# Reading a minibinder's interface with a Cellulomonas marina phosphatase

The surface covered by this binder is mostly helical, with a short strand along one side and a mixture of hydrophobic and charged side chains. It belongs to the catalytic domain of a dual specificity phosphatase from Cellulomonas marina.

Target sequence: MDGSLAPPRPSEEQFRSSDDETKGPTMANISRITDFLFTGGDLPVHLGTAAMLADLDDYRGEGITHVVDNRMECSDEGFFAKHAPDLVYVHNGQDDRGQRMPDAWFDRGVGAAMEALARSTEAVVLVHCHMGVDRGPSLAYAILLALGWDTLDAMRALRAARPIAAAHYSADALDWWLRFDGAAAAVRRREHRRLAEWHERHPLDVRHVVRRQRELEAAGLPLGA

Starting sequence of the 84-residue minibinder: MTKKEKLLRFFELALSFLQEIAPQMSPEDYREALIRLVAFFKAFAPNFSEEEAKEIAEGMKKILEKYIGAYPELMKEAEEILDS

A model of the two together, with the target as the first chain:
């Protein structure tokens, strides 16, 4: 088995310039990676309930059925219970301190994605965090790896979908996956070298990315552009 | 880890998650989700030899017993899918 529980490989469709004319397919701080998988940042609690409800409508418009929230620092459980009980909300909280990510976090996040996909061919999973830069994208990377994607193809698809996705914990995700898959030590070293070299060639300054997102948000402009 | 063992581990990860969210589900929704989960993982059996497929079914039954063995009607329904 090639590990494939997988839907088709992601579309390499890029957002077109016609979508750049002040409006993309969604205003929420989320990015579609595949037909069934999104990553991104959180609902805009700082802008109030009306803004949160508008973003929630964007989730529905994209067909999102499951929301996996990787923020340790807060939860939207009450908000979803009140305004979107039809969506499956999962609090998969994890600290974002640059630490090595625990296997249990990847196990639970991948388990949630597998359960969603098994439940319905219409399942669409959003895995998000606060800024949509590190935790959310790193878990999305783990899900793609588990679905049989190549180390670099998964990262390329993630970064193409969301150019600000630094995925700081992607090496932890790869390590989790390769150990889960029983890869030989030489394979593990090779794949980690491939990922590290890719990141060297495609660096992101996370502090700059976070600052720019906050500037765009304050100006009322689309995030993730 | 063999391909068979990997499939069983993924089944258990998904089932463990379903069990965690079960208290938030109606009994009817939980049952449907469980049945779909079993069917989804059973659908990979044709990718394996006949012998491996039997081992997968036995492994899935053991995993199911761990989580739902206290519910004989539900266990029977899941086993019927595995044996179909």
């Amino acid at each position: 088995m090639d590990g494939s529980l997988a839907p088709p490989r992601p579309s390499e469709e890029q957002f077109r310039s016609s979508d750049d004319e002040t409006k993309g397919p969604t205003m929420a701080n989320i990015s579609r990676i595949t037909d069934f998988l999104f990553t991104g940042g959180d609902l805009p609690v700082h802008l109030g309930t009306a803004a949160m409800l508008a973003d929630l409508d964007d989730y529905r418009g994209e067909g999102i059925t499951h929301v996996v929230d990787n923020r340790m620092e807060c939860s939207d459980e009450g908000f979803f219970a009140k305004h979107a009980p039809d969506l499956v909300y999962v609090h998969n909280g994890q600290d974002d301190r640059g630490q090595r990510m625990p296997d249990a976090w990847f196990d639970r996040g991948v388990g949630a994605a597998m359960e969603a996909l098994a439940r319905s061919t219409e399942a669409v999973v959003l895995v998000h965090c606060h800024m949509g830069v590190d935790r959310g994208p790193s878990l999305a990377y783990a899900i793609l790896l588990a679905l049989g994607w190549d180390t670099l193809d998964a990262m390329r698809a993630l970064r193409a979908a969301r150019p600000i996705a630094a995925a700081h914990y992607s090496a932890d995700a790869l390590d989790w996956w390769l150990r889960f898959d029983g890869a030989a030590a030489a394979v593990r070293r090779r794949e980690h070298r491939r990922l590290a070299e890719w990141h060297e060639r495609h660096p992101l300054d996370v502090r700059h990315v976070v600052r720019r997102q906050r500037e765009l948000e304050a100006a009322g402009l689309p995030l993730g552009a | 880890m063999t391909k068979k063992e990997k499939l069983l581990r993924f089944f258990e990860l998904a089932l463990s998650f379903l069990q965690e969210i079960a208290p938030q589900m109606s009994p009817e929704d939980y049952r449907e989700a469980l049945i779909r989960l079993v069917a989804f993982f059973k659908a990979f059996a044709p990718n394996f030899s006949e012998e491996e497929a039997k081992e997968i079914a036995e492994g899935m039954k053991k995993i199911l017993e761990k989580y739902i063995g206290a519910y004989p009607e539900l266990m029977k329904e899941a086993e019927e899918i595995l044996d179909s």

The binder meets the target mainly through its first two helices. Each mutant is made from, and compared with, the baseline, meaning the best design so far. All structures and outcomes here are computed, and none is measured.

## 1. Mutant L18I

Binder Leu18, in helix 1, rests against target Glu115. What happens when L18I moves the side chain's branch closer to the backbone?

Prediction: Affinity is lower, so Leu18 stays. Ile18 still touches Glu115, and the binder even gains contacts with target Asp181 and Pro7, so the contacts do not explain the loss. Isoleucine's weaker preference for helices may contribute.

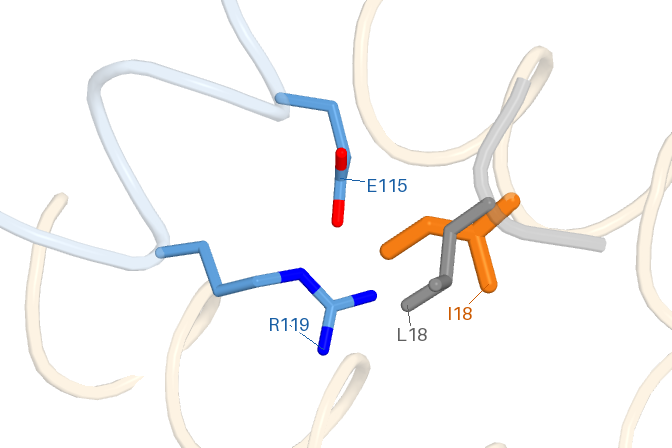
L18I beside target Glu115 and Arg119, with the old side chain gray, the new one orange and target residues blue. Each close-up shows one of several predicted models, with close polar atoms joined by dashes; only those that persist from model to model count as bonds in the text.

## 2. Mutant F17N

Binder Phe17, in helix 1, lies across target Val90, Gly111, Ala112 and Glu115. How does the small amide of F17N fare here?

Prediction: The modelled interface deteriorates sharply, with no reliable pose, and the mutant is dropped. Asparagine probably offers too little nonpolar surface for this patch.

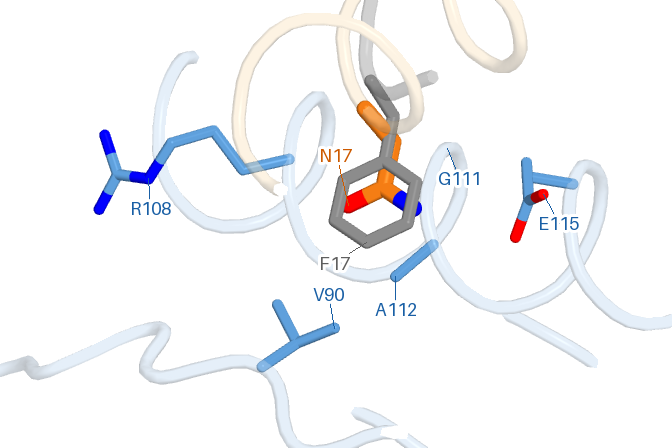
F17N near target Val90, Gly111, Ala112 and Glu115.

## 3. Mutant F41M

Binder Phe41, in helix 2, makes no lasting contact with the target. Does F41M matter?

Prediction: The mutant binds more weakly in the model and is set aside. Met41 makes no lasting contact either, but the pose shifts. Binder Lys6 loses its salt bridge to target Asp181, and binder Phe10 leaves target Trp177 and Phe180. New contacts with target Leu147, Arg108 and Leu117 do not compensate. Phe41 may support the interface from within the binder.

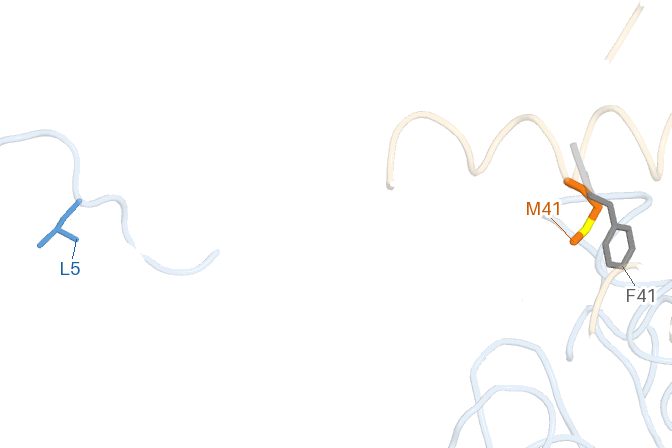
F41M shown with target Leu5.

## 4. Mutant L13N

Binder Leu13, in helix 1, presses against target Asp107 and Phe180. What follows from L13N, which makes it polar at a similar size?

Prediction: The mutant is far inferior by the score and has no dependable pose, so Leu13 remains. An amide is probably a poor substitute for leucine's hydrocarbon against the Phe180 ring.

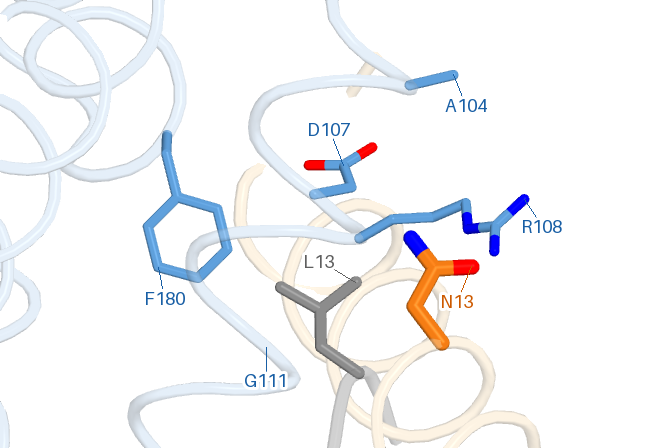
L13N near target Asp107, Arg108, Gly111 and Phe180.

## 5. Mutant F40L

Binder Phe40, in helix 2, sits on target Ala118. F40L keeps it hydrophobic but removes the ring. What is the effect?

Prediction: Computed affinity is much lower, no convincing pose emerges, and the baseline stands. Leucine may lack the reach and flat face needed to cover this spot.

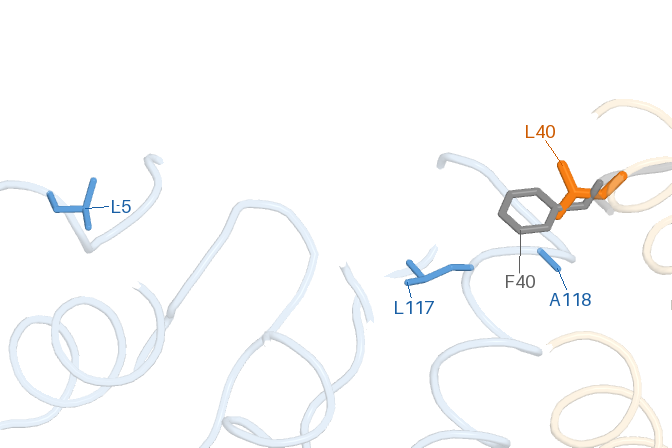
F40L near target Leu5, Leu117 and Ala118.

## 6. Mutant F40Y

F40Y adds a hydroxyl to the same binder ring over target Ala118. How does the interface respond?

Prediction: The modelled interface improves, and Tyr40 enters the baseline. It keeps the Ala118 contact and also reaches target Pro7. Together with F40L, this suggests that the site favors an aromatic ring and has room for a longer one.

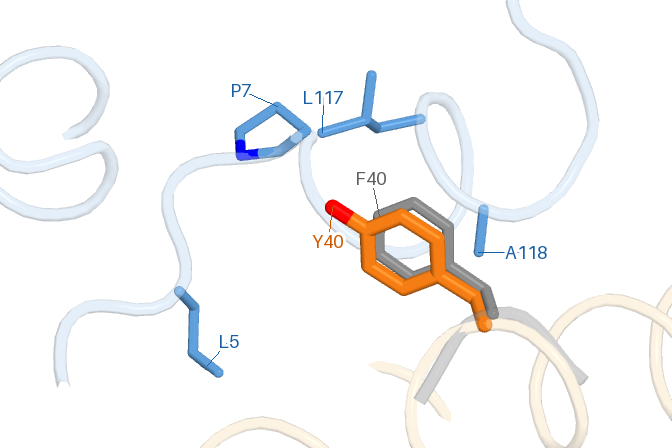
F40Y near target Leu5, Pro7, Leu117 and Ala118.

## 7. Mutant F17T with Q24R

Binder Phe17 covers the patch around target Ala112, while Gln24, farther along helix 1, only grazes target Tyr89. What do F17T and Q24R do together?

Prediction: This mutant is expected to bind more tightly, and both substitutions are kept. Thr17 touches Ala112 and Glu115 and hydrogen-bonds to the Ala112 backbone. Arg24 forms a salt bridge with target Glu77 and a hydrogen bond to the Tyr89 backbone. Elsewhere, binder Met1 gains target Phe180, and binder Leu18 loosens from Glu115.

The new polar bonds plausibly outweigh the lost ring, though neither substitution can be credited alone. Unlike asparagine, threonine offers a methyl group for packing beside its polar group.

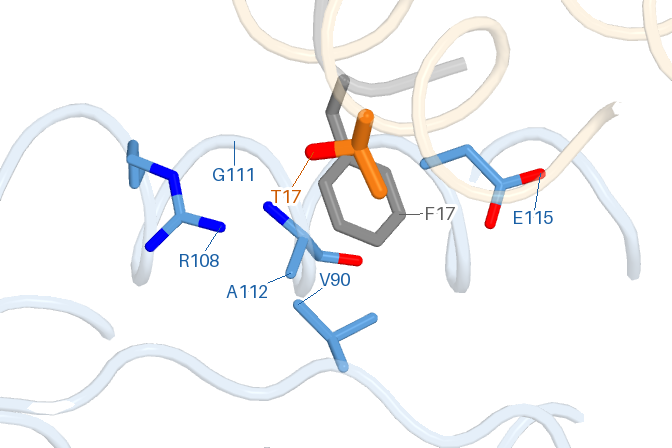
F17T near target Val90, Gly111, Ala112 and Glu115.

## 8. Mutant L7M with I21V

In binder helix 1, Leu7 brushes target Leu5, and Ile21 leans on target Val88. How do the conservative substitutions L7M and I21V compare with the baseline?

Prediction: Affinity is far lower, the pose is uncertain, and neither is kept. Valine may fall short of Val88, or methionine may disturb the binder's own packing, but the pair cannot separate these ideas.

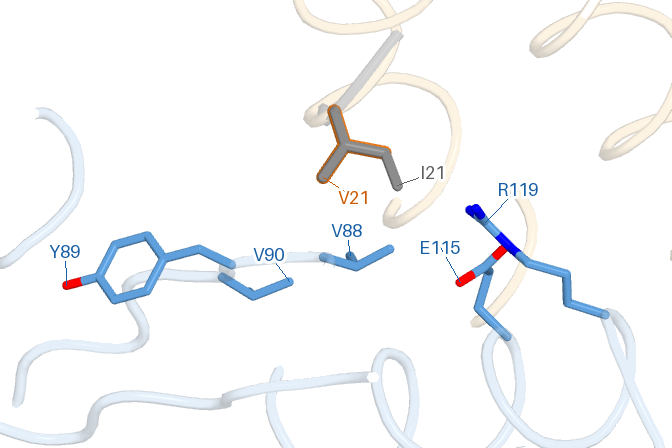
I21V laid onto the earlier design's pose, near target Val88, Tyr89 and Val90.

## 9. Mutant A33S with F41M

In binder helix 2, Ala33 just reaches target Arg119, and Phe41 has no stable target partner. What comes of combining A33S and F41M?

Prediction: The modelled interface deteriorates severely, leaving no trustworthy pose, and the pair is discarded. F41M was unfavorable alone and may contribute again. Serine could also weaken the helix.

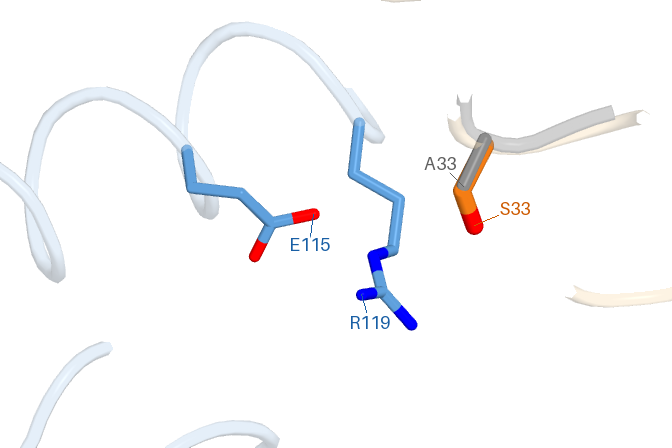
A33S laid onto the earlier design's pose, near target Glu115 and Arg119.

## 10. Mutant L13K with L18I

Binder Leu13 contacts target Asp107, while binder Leu18 now only skims target Glu115 and Arg119. L13K places a positive charge near the aspartate, and L18I accompanies it. Which way does the result go?

Prediction: Binding is expected to be much weaker, with no settled pose, so both leucines stay. As with L13N, losing nonpolar packing may be costly, even with an opposite charge nearby. L18I, unfavorable alone, may share the blame.

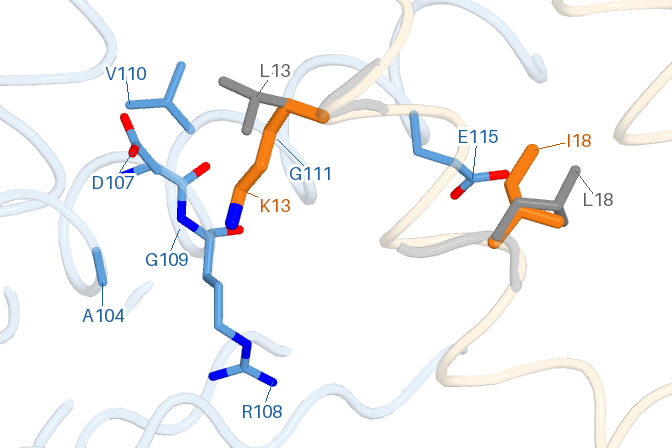
L13K and L18I laid onto the earlier design's pose, near target Asp107, Arg108 and Glu115.

## 11. Mutant R24D with F44L

Binder Arg24 bonds to target Glu77 and the Tyr89 backbone, and binder Phe44, in helix 2, touches target Leu5. What happens when R24D reverses the charge and F44L removes the ring?

Prediction: By the score, the mutant is greatly inferior, and it is dropped without a reliable pose. Aspartate would likely repel Glu77 and cannot donate arginine's hydrogen bond. The share due to F44L is unknown.

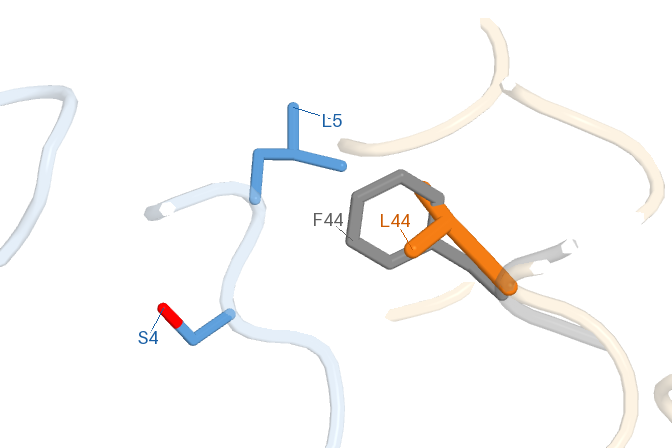
F44L laid onto the earlier design's pose, near target Ser4 and Leu5.

## 12. Mutant K6R with T17N

Binder Lys6, in helix 1, lies against target Trp177 and Phe180 and pairs with Asp181. Binder Thr17 touches target Glu115 and bonds to the Ala112 backbone. K6R preserves charge and T17N preserves polarity, so what changes?

Prediction: Computed affinity is much lower, no clear pose is found, and the baseline holds. Asn17 has now appeared in two poor mutants, making it the likelier cause, although K6R is untested alone.

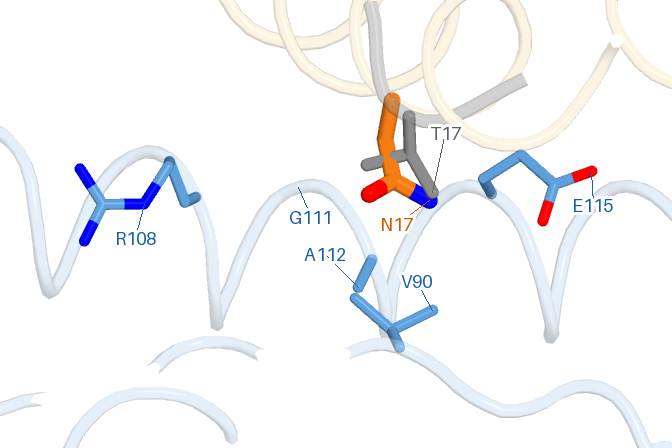
T17N near target Gly111, Ala112 and Glu115.

## 13. Mutant E20D with R36K

Binder Glu20, in helix 1, forms a salt bridge with target Arg108. Binder Arg36, in helix 2, hydrogen-bonds to the backbone of target Arg119. What is the effect of E20D and R36K, which shorten both while keeping their charges?

Prediction: The mutant is superior by the score and becomes the baseline. Asp20 has no persistent target contact, and Lys36 rests on Arg119 without the hydrogen bond. Binder Arg24 adds packing against target Glu77, while binder Ile21 leaves target Val88. These contacts do not readily explain the gain, but the lost polar bonds appear dispensable.

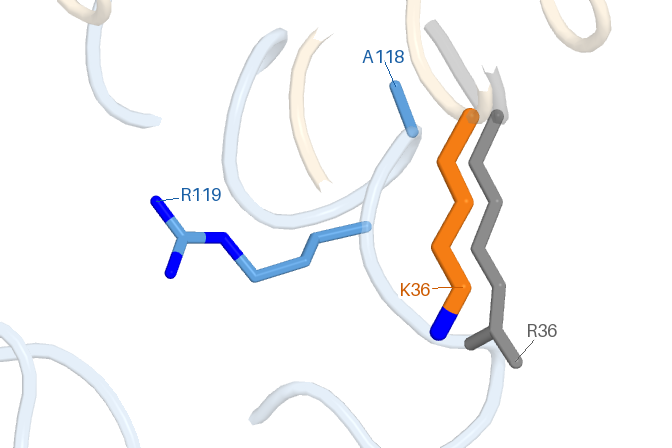
R36K near target Ala118 and Arg119.

## 14. Mutant A33V with Y40F

Binder Ala33 lightly touches target Glu115 and Arg119, and binder Tyr40 now lies on target Leu117 and Ala118. How does enlarging one with A33V combine with restoring the original ring through Y40F?

Prediction: The modelled interface deteriorates greatly, with no credible pose, and neither substitution is retained. Y40F undoes an earlier gain, but the starting design had a pose with Phe40, so crowding by valine may add to the loss.

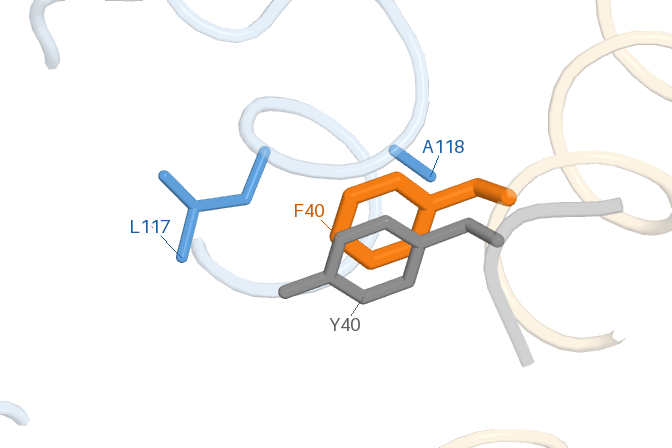
Y40F near target Leu117 and Ala118.

## 15. Mutant F10V

Binder Phe10, in helix 1, nestles among target Val110, Met114, Ala146, Trp177 and Phe180. What does the smaller hydrophobic side chain of F10V do there?

Prediction: Far weaker binding is expected, and no reliable pose remains, so Phe10 stays. Valine probably leaves much of this hydrophobic pocket empty.

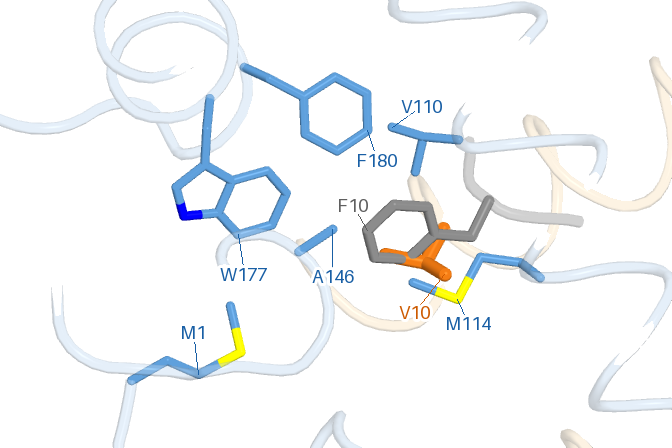
F10V near target Val110, Met114, Ala146, Trp177 and Phe180.

## 16. Mutant L13M with L37Q

Binder Leu13 contacts target Asp107 and Phe180, while binder Leu37, in helix 2, grazes target Ala118. L13M stays nonpolar and L37Q introduces an amide. How does the pair fare?

Prediction: Affinity is far lower, the pose is unresolved, and the pair is rejected. Position 13 may need leucine's shape as well as its hydrophobicity, or glutamine may disrupt packing within the binder.

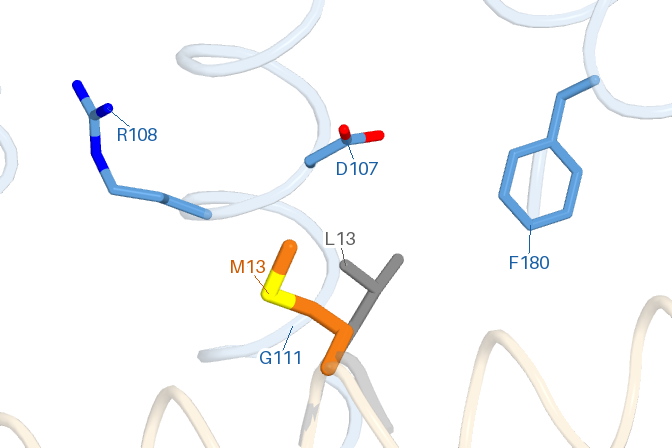
L13M laid onto the earlier design's pose, near target Asp107, Arg108, Gly111 and Phe180.

## What this target wants from a binder

The best design overall is mutant 13, which carries F17T, E20D, Q24R, R36K and F40Y. It is far superior to the start by the score, and its interface is predicted with confidence.

Final sequence: MTKKEKLLRFFELALSTLQDIAPRMSPEDYREALIKLVAYFKAFAPNFSEEEAKEIAEGMKKILEKYIGAYPELMKEAEEILDS

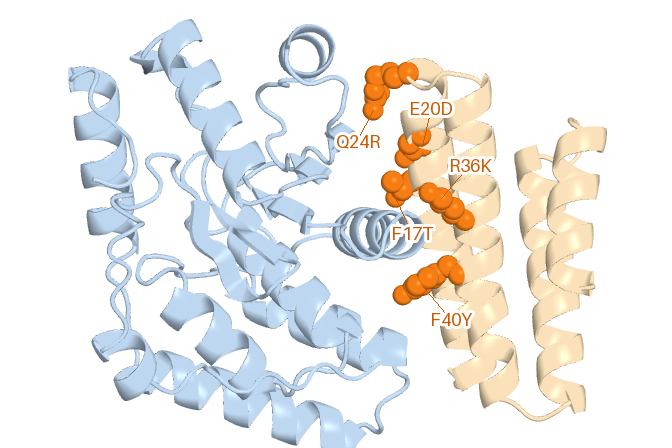
The final complex, with the target pale blue, the binder pale orange and the side chains that differ from the start as orange spheres.

The predictions favor a hydrophobic center on binder helix 1: a large ring at position 10 in the pocket by target Met114, Trp177 and Phe180, leucine at 13 against Phe180, and Ala14 beside Met114 and Glu115. Around it, binder Lys6 and Arg9 pair with target Asp181 and Asp107, though neither was tested alone. Binder Thr17 and Arg24 are favored as a pair, bonding to the target backbone at Ala112 and Tyr89, with Arg24 also pairing with Glu77.

On helix 2, the models prefer tyrosine at 40, over target Leu117 and Ala118, and phenylalanine at 41, even without a lasting target contact. Binder Asp20 and Lys36 are favored together, for unclear reasons.

The predictions argue against valine at 10, asparagine at 13 or 17, isoleucine at 18, leucine at 40 and methionine at 41. A negative charge at 24 and changes to Ala33 also look risky, although that evidence comes only from paired substitutions.